# Side chains at the interface of a minibinder and a Bacteroidia ATPase

The target is a histidine kinase-, DNA gyrase B-, and HSP90-like ATPase from Bacteroidia, or possibly one domain of it.

Target sequence: MVDIRMGFNLEEWYAHKLQGDVILKHVGSISPEMITHALDAVETHSQFKHQRLQTRKKLYNVFVECMQNLYHHVDPPPADLSVEGTSNFGIVIVVQDGSFFRITTGNFINRSKVSFIKDRIEQLNSLSDEEVRLLYRDILGNESISEKGGGGLGMLDIVRKTGNKLEYFLYPYDEEHVFFSLDVYIS

Starting minibinder sequence: MTEAEKEARKKELRKEIRFLTRVYKALKRGMDIYGDDEDLDRGLRRFANFLMNEIIAKNAEIDAL

Computed backbone of the complex, before any changes:
Amino acid sequence: MVDIRMGFNLEEWYAHKLQGDVILKHVGSISPEMITHALDAVETHSQFKHQRLQTRKKLYNVFVECMQNLYHHVDPPPADLSVEGTSNFGIVIVVQDGSFFRITTGNFINRSKVSFIKDRIEQLNSLSDEEVRLLYRDILGNESISEKGGGGLGMLDIVRKTGNKLEYFLYPYDEEHVFFSLDVYIS
Amino acid sequence: MTEAEKEARKKELRKEIRFLTRVYKALKRGMDIYGDDEDLDRGLRRFANFLMNEIIAKNAEIDAL
């Protein structure tokens, strides 16, 4: 295990991810109230409203996938980050940096799930654009996805809609927790 | 579970349903604006359906208390 003294600093990560023109930033509970506020904040922001309709559709849809993924996460955060009355914690940042938008999400996962998450993302990242489209159609053709959280289809849909590989990071946080960071670029 | 605990749980469930309903309605409006492409709006539809099922389940829990 990497020495915790040399480990991840959440506040420094957060400050780094706020570079750019910030459209939305949130640290804390991922609740229905927060999601409603976040959707409104993005939709009414001038940098969003200035975009062509197709870009707005892409950004909005990808953003909803990100929020859905955070909302379905059930792993408890570290105790010092727990919000009373909820078992979830997430970070979402939306920025515009020049000609592109970046959505950054962060949440904690239990160390026991690291290999599964990594393997899932690397599998998705190994697919060609055509394979992504075919896999997406296969999953939809086999009806509803019955997994808790729905995260597998959400990440696939992000890759399909953006045409980009998932840029992710796994930062050991403590003995039980890893901080999972995902960056998604839309242009 | 005491009667007081049942009422507190019902109140919390109703609060949760209110917020879930607001998200659901926001997604429906987003589908009206951004959802002309079935591939682009399928995620919105999926999340809206999940939220509705969650609302239905919480209402059933209220009815059982």

All structures and binding outcomes here are computed predictions, and none has been measured in an experiment.

## Helix 2 and the end of helix 1

The first mutant carries Phe47Tyr in the binder's helix 2, and its predicted binding is much weaker than that of the starting design. Phe47 lies against the target's Gln68 and Tyr71, whereas the mutant has no reliably predicted bound position. Tyrosine adds only a hydroxyl, so the site may lack either the room or a hydrogen-bonding partner for a polar ring tip.

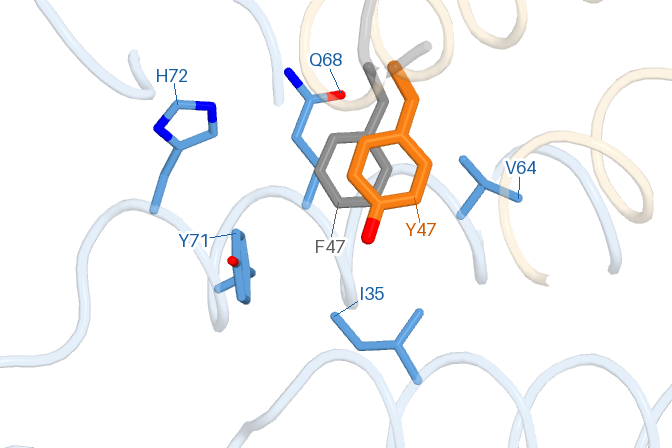
Phe47Tyr, with the old side chain in gray, the new one in orange, and target residues including Gln68, Tyr71 and His72 in blue. Each close-up shows one of several predicted models, with close polar atoms joined by dashes; the text goes by what most predictions agree on, which may be fewer bonds.

Leu20Ser/Phe47Ile/Phe50Ile ranks far lower than the starting design. Originally, Leu20 touches the target's Pro32, while the phenylalanines cover target residues Gln68, Tyr71 and His72. With the replacements, no dependable complex emerges. Loss of nonpolar surface on both helices is a plausible cause, but the effects of the individual substitutions cannot be separated.

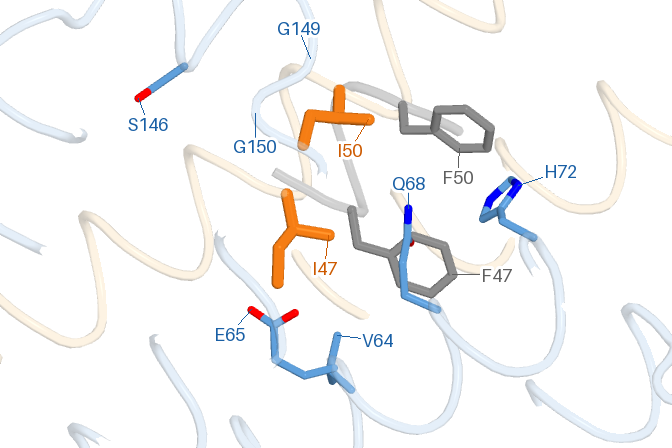
Phe47Ile and Phe50Ile near target residues including Val64, Glu65, Gln68 and His72.

Gly43Tyr, in helix 2, makes a much poorer predicted binder than the starting design. Gly43 just grazes the target's Glu65, Gln68, Asp157 and Lys161, and the tyrosine version cannot be placed with confidence. A glycine with so little contact can look like an empty site, yet its lack of a side chain may be what lets the helix approach the target.

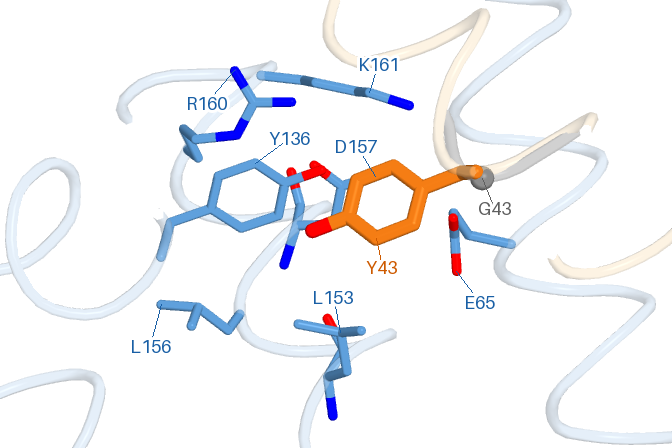
Gly43Tyr laid onto the earlier design's pose, with target residues including Glu65, Asp157 and Lys161.

With Tyr34Glu, at the end of helix 1, predicted affinity decreases sharply from the start. Tyr34 hydrogen-bonds to the target's Glu43 and nestles among that residue, Phe48, Arg56, Lys57 and Tyr60. The mutant's position on the target is uncertain. Glutamate probably suffers both from lacking a broad ring and from bringing a negative charge near the target's Glu43.

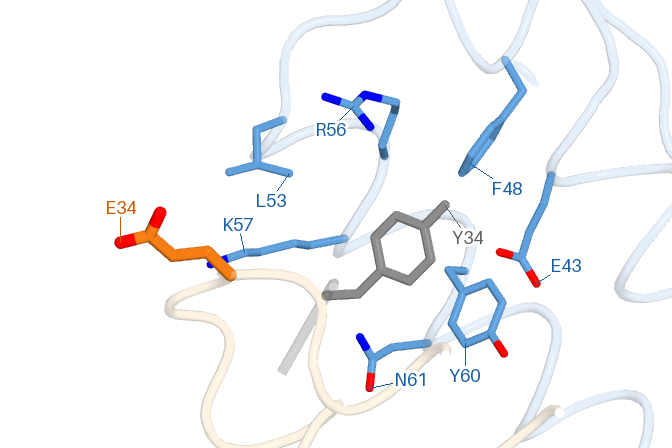
Tyr34Glu superimposed on the earlier design's pose, among target residues including Glu43, Phe48, Arg56, Lys57 and Tyr60.

Arg42Ile, at the beginning of helix 2, gives much stronger predicted binding than the starting design. Arginine rests on the target's Leu140, and isoleucine contacts both Leu140 and Tyr136. A compact hydrocarbon side chain likely suits this nonpolar patch better than a long, charged one.

Other contacts shift too. The binder's Arg29 gains a salt bridge to target Glu43, and its Tyr34 gains a backbone hydrogen bond to target Asn61, while its Asp39 loses packing and a salt bridge with target Arg160. This mutant becomes the best design so far, and Ile42 is carried forward.

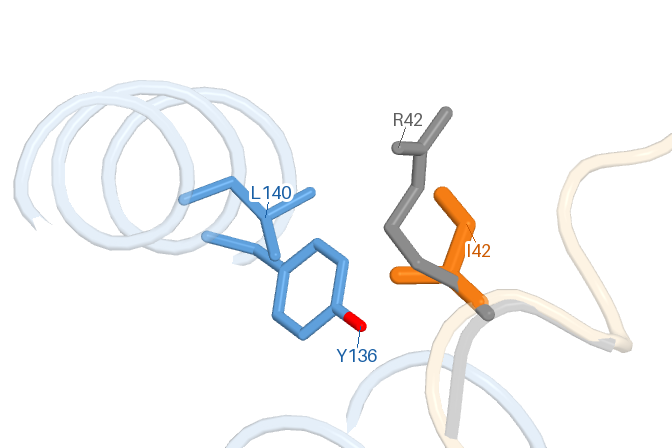
Arg42Ile beside the target's Tyr136 and Leu140.

## The target-facing side of helix 1

Adding Gly30Val to the Ile42 design makes predicted binding far weaker. Gly30 only brushes the target's Tyr60, and with valine there is no trustworthy bound arrangement. Valine branches close to the backbone, so it may crowd a spot where the two proteins need to lie close together.

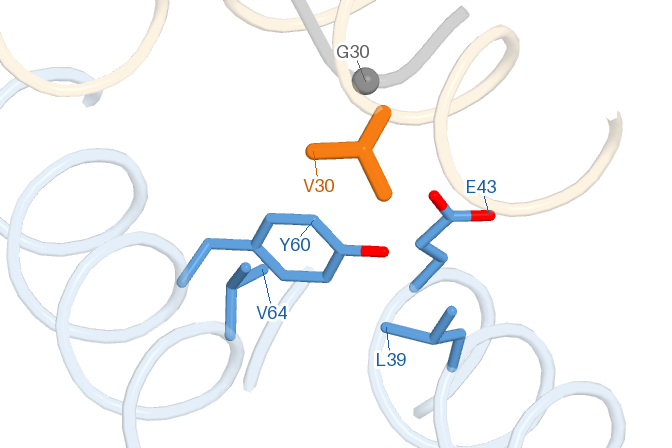
Gly30Val with the target's Leu39, Glu43, Tyr60 and Val64.

Arg29Lys/Gly30Tyr/Gly35Arg ranks far lower than the best design so far. Arg29 had formed a salt bridge with the target's Glu43, while Gly30 and the loop residue Gly35 made glancing contact with target Tyr60 and Lys57, respectively. The mutant cannot be positioned reliably. Crowding at position 30 would agree with the valine result, though either of the other substitutions could contribute.

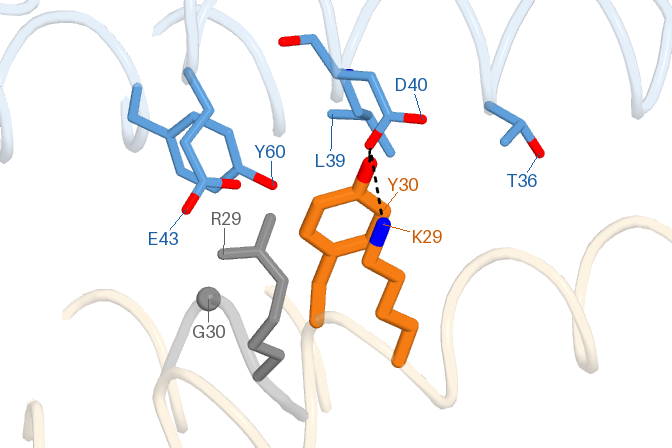
Gly30Tyr and Arg29Lys near target residues including Leu39, Glu43 and Tyr60.

Predicted affinity decreases when Val23Ser is made in the Ile42 design. Valine sits against the target's Pro32 and Ile35, whereas serine hydrogen-bonds to the side chain and backbone of target Thr36. On the binder's other helix, Phe47 trades contact with target Tyr71 for Val64, and Glu54 loses its hydrogen bond to that tyrosine. Polar groups must give up bonds to water before they pair, which may be why the new hydrogen bonds do not repay the lost packing.

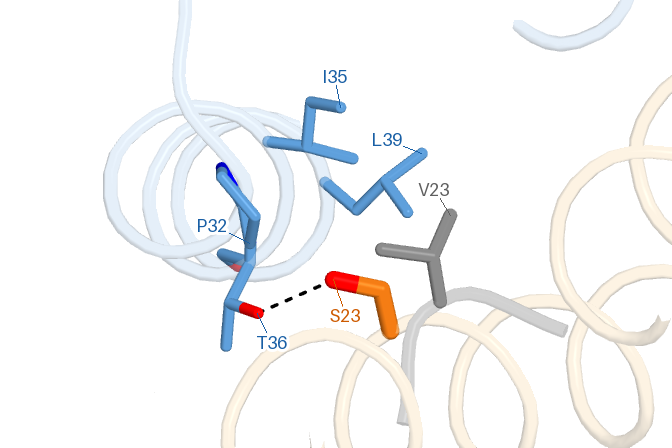
Val23Ser with the target's Pro32, Ile35, Thr36 and Leu39.

Val23Leu, at the same position, yields a better predicted binder than the Ile42 design. Leucine keeps the contacts with the target's Pro32 and Ile35 and adds a backbone hydrogen bond to target Thr36, although the salt bridge between binder Arg29 and target Glu43 is lost. Serine, valine and leucine rank in order of increasing nonpolar bulk, suggesting that this patch rewards hydrophobic coverage. The best design so far now carries Leu23 and Ile42.

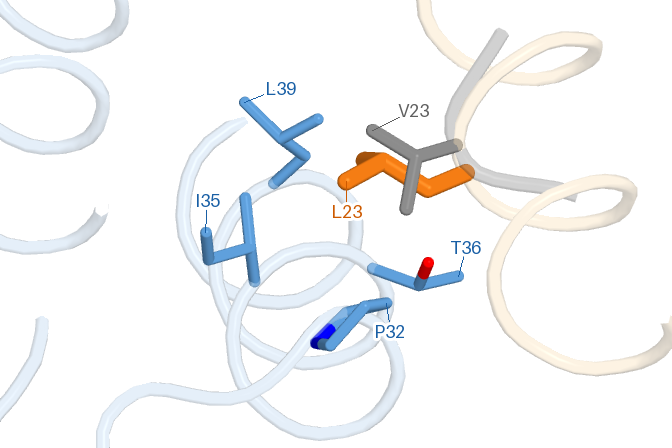
Val23Leu with the target's Pro32, Ile35, Thr36 and Leu39.

## The loop and its flanking helices

Ile42Val leaves predicted affinity about level with that of the best design so far. Isoleucine leans on the target's Leu140, while the shorter valine only skims Leu140 and Tyr136, and the salt bridge from binder Arg29 to target Glu43 returns. The earlier gain at position 42 may therefore owe more to replacing arginine with something compact and uncharged than to isoleucine's exact fit. Ile42 stays.

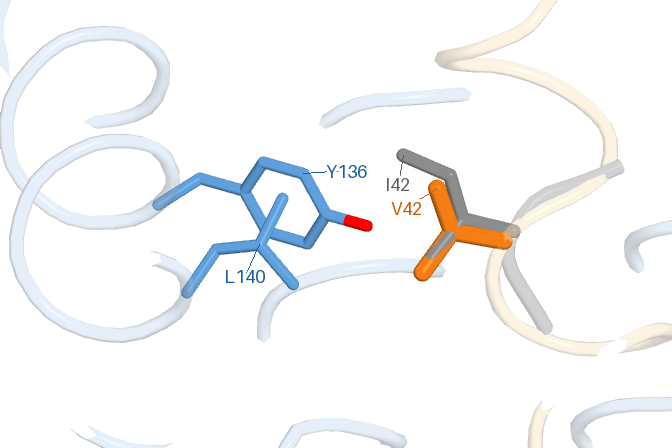
Ile42Val beside the target's Tyr136 and Leu140.

Phe19Ala/Leu40Met/Phe50Ser, which alters helix 1, the loop and helix 2, ranks higher than the best design so far. Ala19 still touches the target's Glu33, as the phenylalanine did. Met40 keeps leucine's packing and backbone hydrogen bond with target Lys161, but lies against target Asn61 in place of Lys57. Ser50 exchanges ring contacts with the target's Tyr71 and His72 for a hydrogen bond to His72, and the binder's Glu54 now rests against that tyrosine.

Both rings appear dispensable in this combination, but no single substitution can be credited with the gain. All three are carried forward, joining Leu23 and Ile42 in the best design so far.

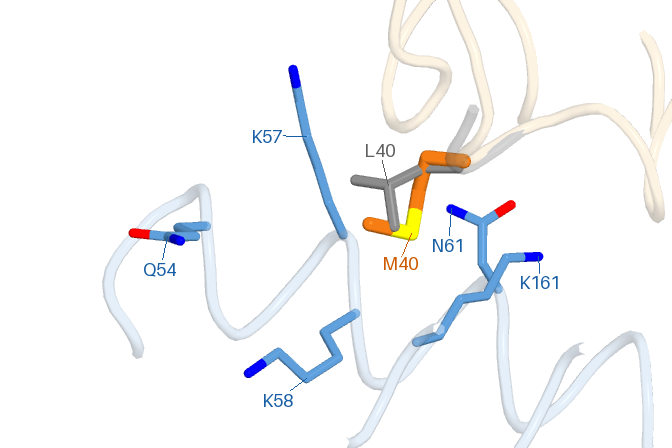
Leu40Met among target residues including Lys57, Asn61 and Lys161.

Predicted binding is weaker when Tyr34Gln is added to that design. Glutamine touches the target's Lys57, makes a backbone hydrogen bond to it and hydrogen-bonds to target Asn61. It gives up tyrosine's contacts with the target's Glu43, Phe48, Arg56 and Tyr60. In the binder's loop, Asp36 also loses its salt bridge to target Lys57, and Met40 its backbone hydrogen bond to target Lys161. As with glutamate, a flexible polar side chain seems unable to stand in for the ring, and Tyr34 is kept.

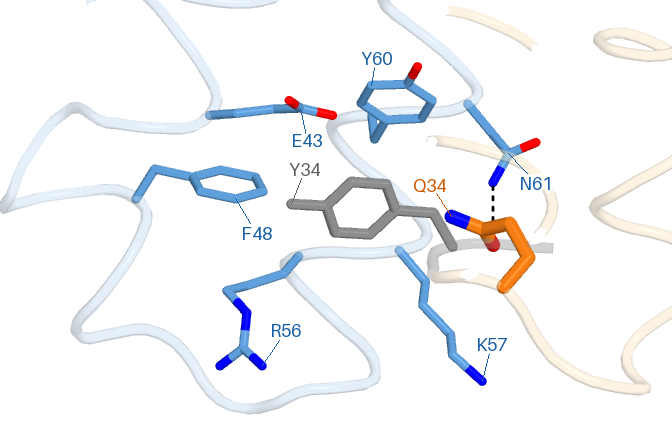
Tyr34Gln with the target's Glu43, Phe48, Arg56, Lys57, Tyr60 and Asn61.

The loop mutant Asp39Val ranks about the same as the best design so far. Aspartate makes a backbone hydrogen bond to the target's Arg160, whereas valine scarcely reaches that arginine or target Tyr136. The binder's Phe47 also loses touch with target Ile35. These particular contacts appear to matter little, and Asp39 remains.

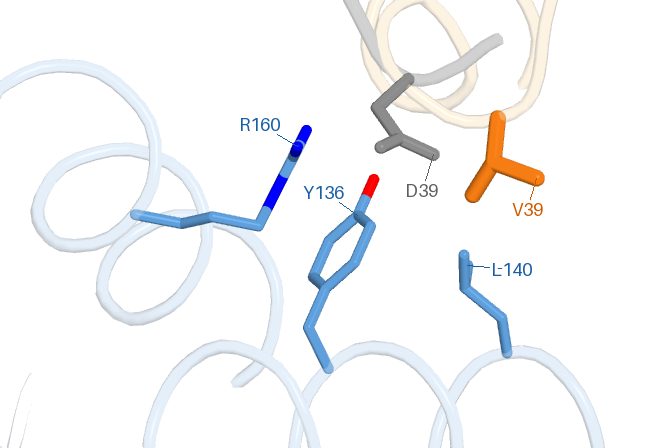
Asp39Val near the target's Tyr136, Leu140 and Arg160.

With Ile33Lys, late in helix 1, predicted binding is essentially unchanged. Isoleucine has only marginal contact with the target's Leu53 and Lys57, while lysine forms a salt bridge with target Glu43. The attraction may be offset by the cost of ordering a flexible side chain and stripping water from the charges. The substitution is not carried forward.

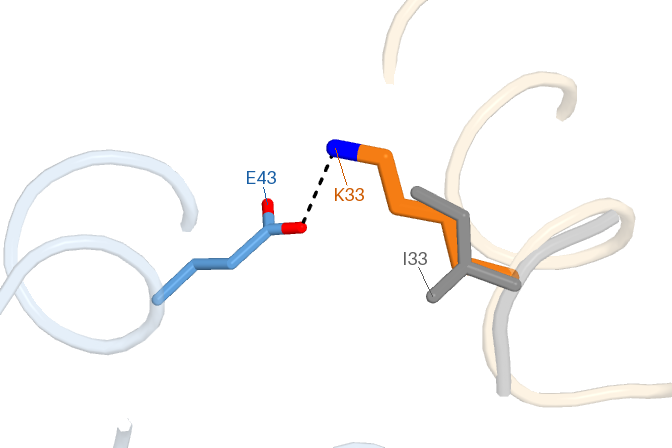
Ile33Lys with the target's Glu43.

## The nonpolar helix faces and the loop's edge

Phe47Tyr, this time made in the best design so far, gives a poorer predicted binder. Here phenylalanine contacts the target's Ile35, Gln68, Tyr71 and His72. Tyrosine retains Gln68 and Tyr71 and picks up target Val64, but loses Ile35 and His72. Nearby, binder Ser50 loses its hydrogen bond to target His72, and binder Leu51 its packing against target Tyr71. The same substitution has now ranked lower in two backgrounds, which supports the idea that the hydroxyl disturbs the seating of helix 2. Phe47 stays.

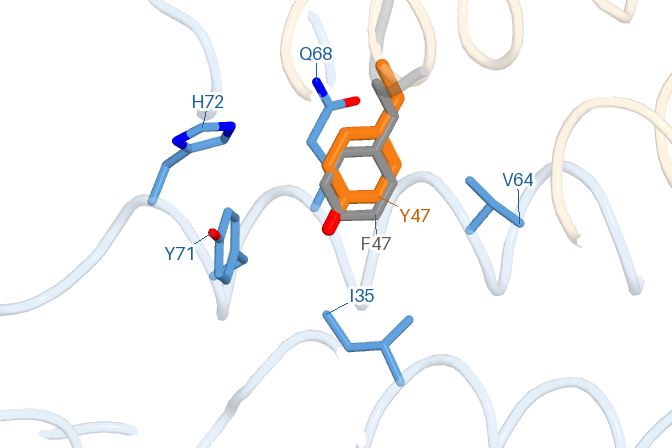
Phe47Tyr with the target's Ile35, Val64, Gln68, Tyr71 and His72.

For Leu23Asp/Tyr34Met/Ile42Met, predicted affinity decreases greatly relative to the best design so far. No convincing complex is modelled, so only the old contacts offer clues. Aspartate puts a charge where leucine met the target's Pro32, Ile35 and Thr36. Met34 removes the ring and hydroxyl that engaged the site around target Glu43 and Tyr60, and Met42 replaces the isoleucine on target Leu140. Earlier mutants make the first two substitutions likely contributors, though none is tested alone.

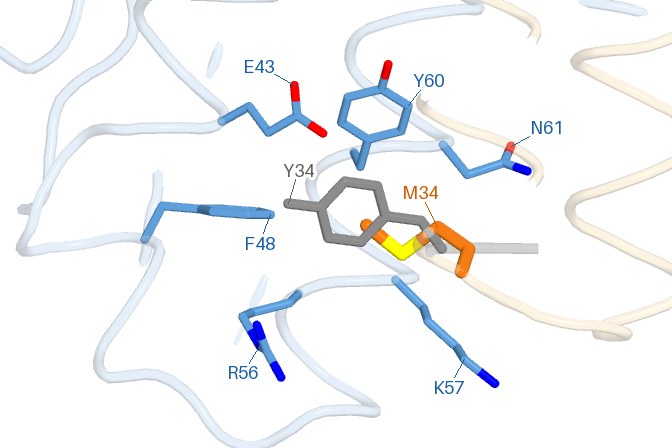
Tyr34Met among target residues including Glu43, Phe48, Arg56, Lys57 and Tyr60.

Leu27Phe, in helix 1, is about as good a predicted binder as the best design so far. Phenylalanine keeps leucine's contact with the target's Val64 and extends to target Leu39. The binder's Arg22 and Phe47 also gain contacts with target Thr36 and Met67, respectively. There seems to be room for a ring, but the contacts do not explain why the extra packing brings no benefit. Leu27 is retained.

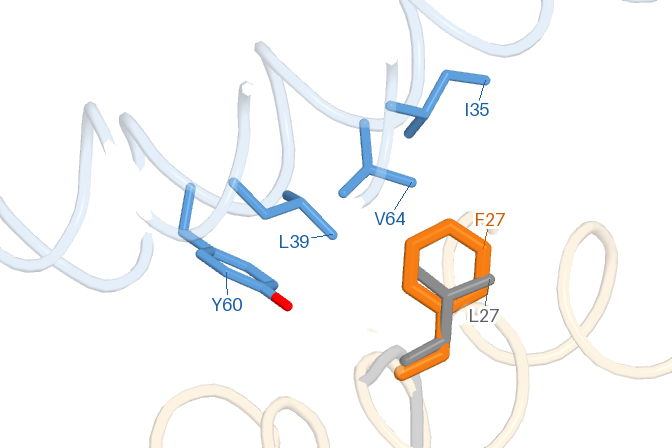
Leu27Phe with the target's Ile35, Leu39, Tyr60 and Val64.

Asp41His, in the loop, ranks level with the best design so far. Aspartate lies at the very limit of contact with the target's Asn61, and histidine makes no consistent contact with the target. The binder's Met40 gains packing against target Lys57 while losing its backbone hydrogen bond to target Lys161. Position 41 probably contributes little to the interface, and the aspartate stays.

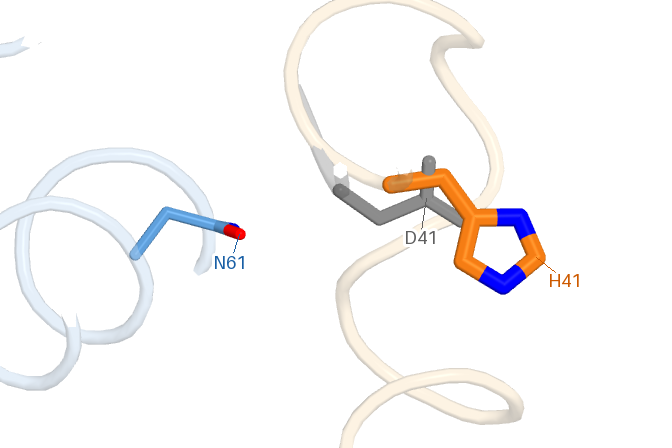
Asp41His near the target's Asn61.

## The whole interface

The best design overall carries Phe19Ala/Val23Leu/Leu40Met/Arg42Ile/Phe50Ser. Its predicted binding is much stronger than that of the starting design, and its interface is modelled with confidence.

Final sequence: MTEAEKEARKKELRKEIRALTRLYKALKRGMDIYGDDEDMDIGLRRFANSLMNEIIAKNAEIDAL

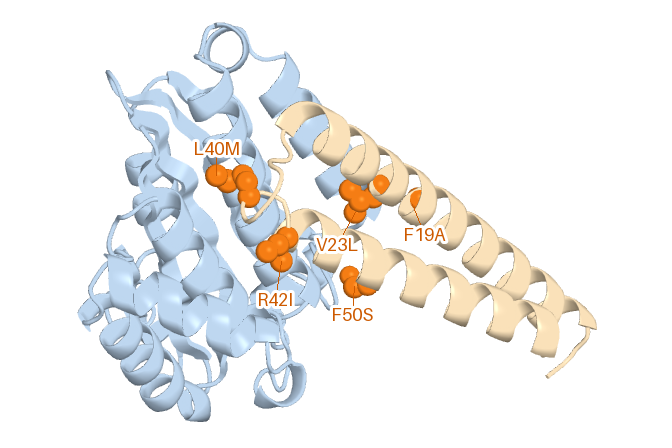
The final complex, with the target in pale blue, the binder in pale orange, and the side chains that differ from the start as orange spheres.

The predictions favor a binder with two aromatic anchors. Tyr34 supplies a ring for the target's Phe48, Arg56, Lys57 and Tyr60, and a hydroxyl for its Glu43. Phe47 supplies an unsubstituted ring for the target's Ile35, Gln68, Tyr71 and His72.

Around these anchors, the predictions favor nonpolar side chains: leucine at binder position 23 against target Pro32 and Ile35, leucine or phenylalanine at 27 against target Val64, and isoleucine or valine at 42 near target Leu140. The binder's Leu44 also lies against target Tyr60, Asn61 and Val64, though no mutant tests it. Ala19, Met40 and Ser50 are favored as a set, while the substitutions tried at 33, 39 and 41 make little difference.

The predictions disfavor glutamate or glutamine at binder position 34, tyrosine at 47, serine at 23, arginine at 42, and bulky replacements for Gly30 and Gly43. An added hydrogen bond or salt bridge does not by itself raise predicted affinity. The designs that rank highest keep both anchors, cover the target's nonpolar patches and leave glycine where the helices appear to pass closest to its surface.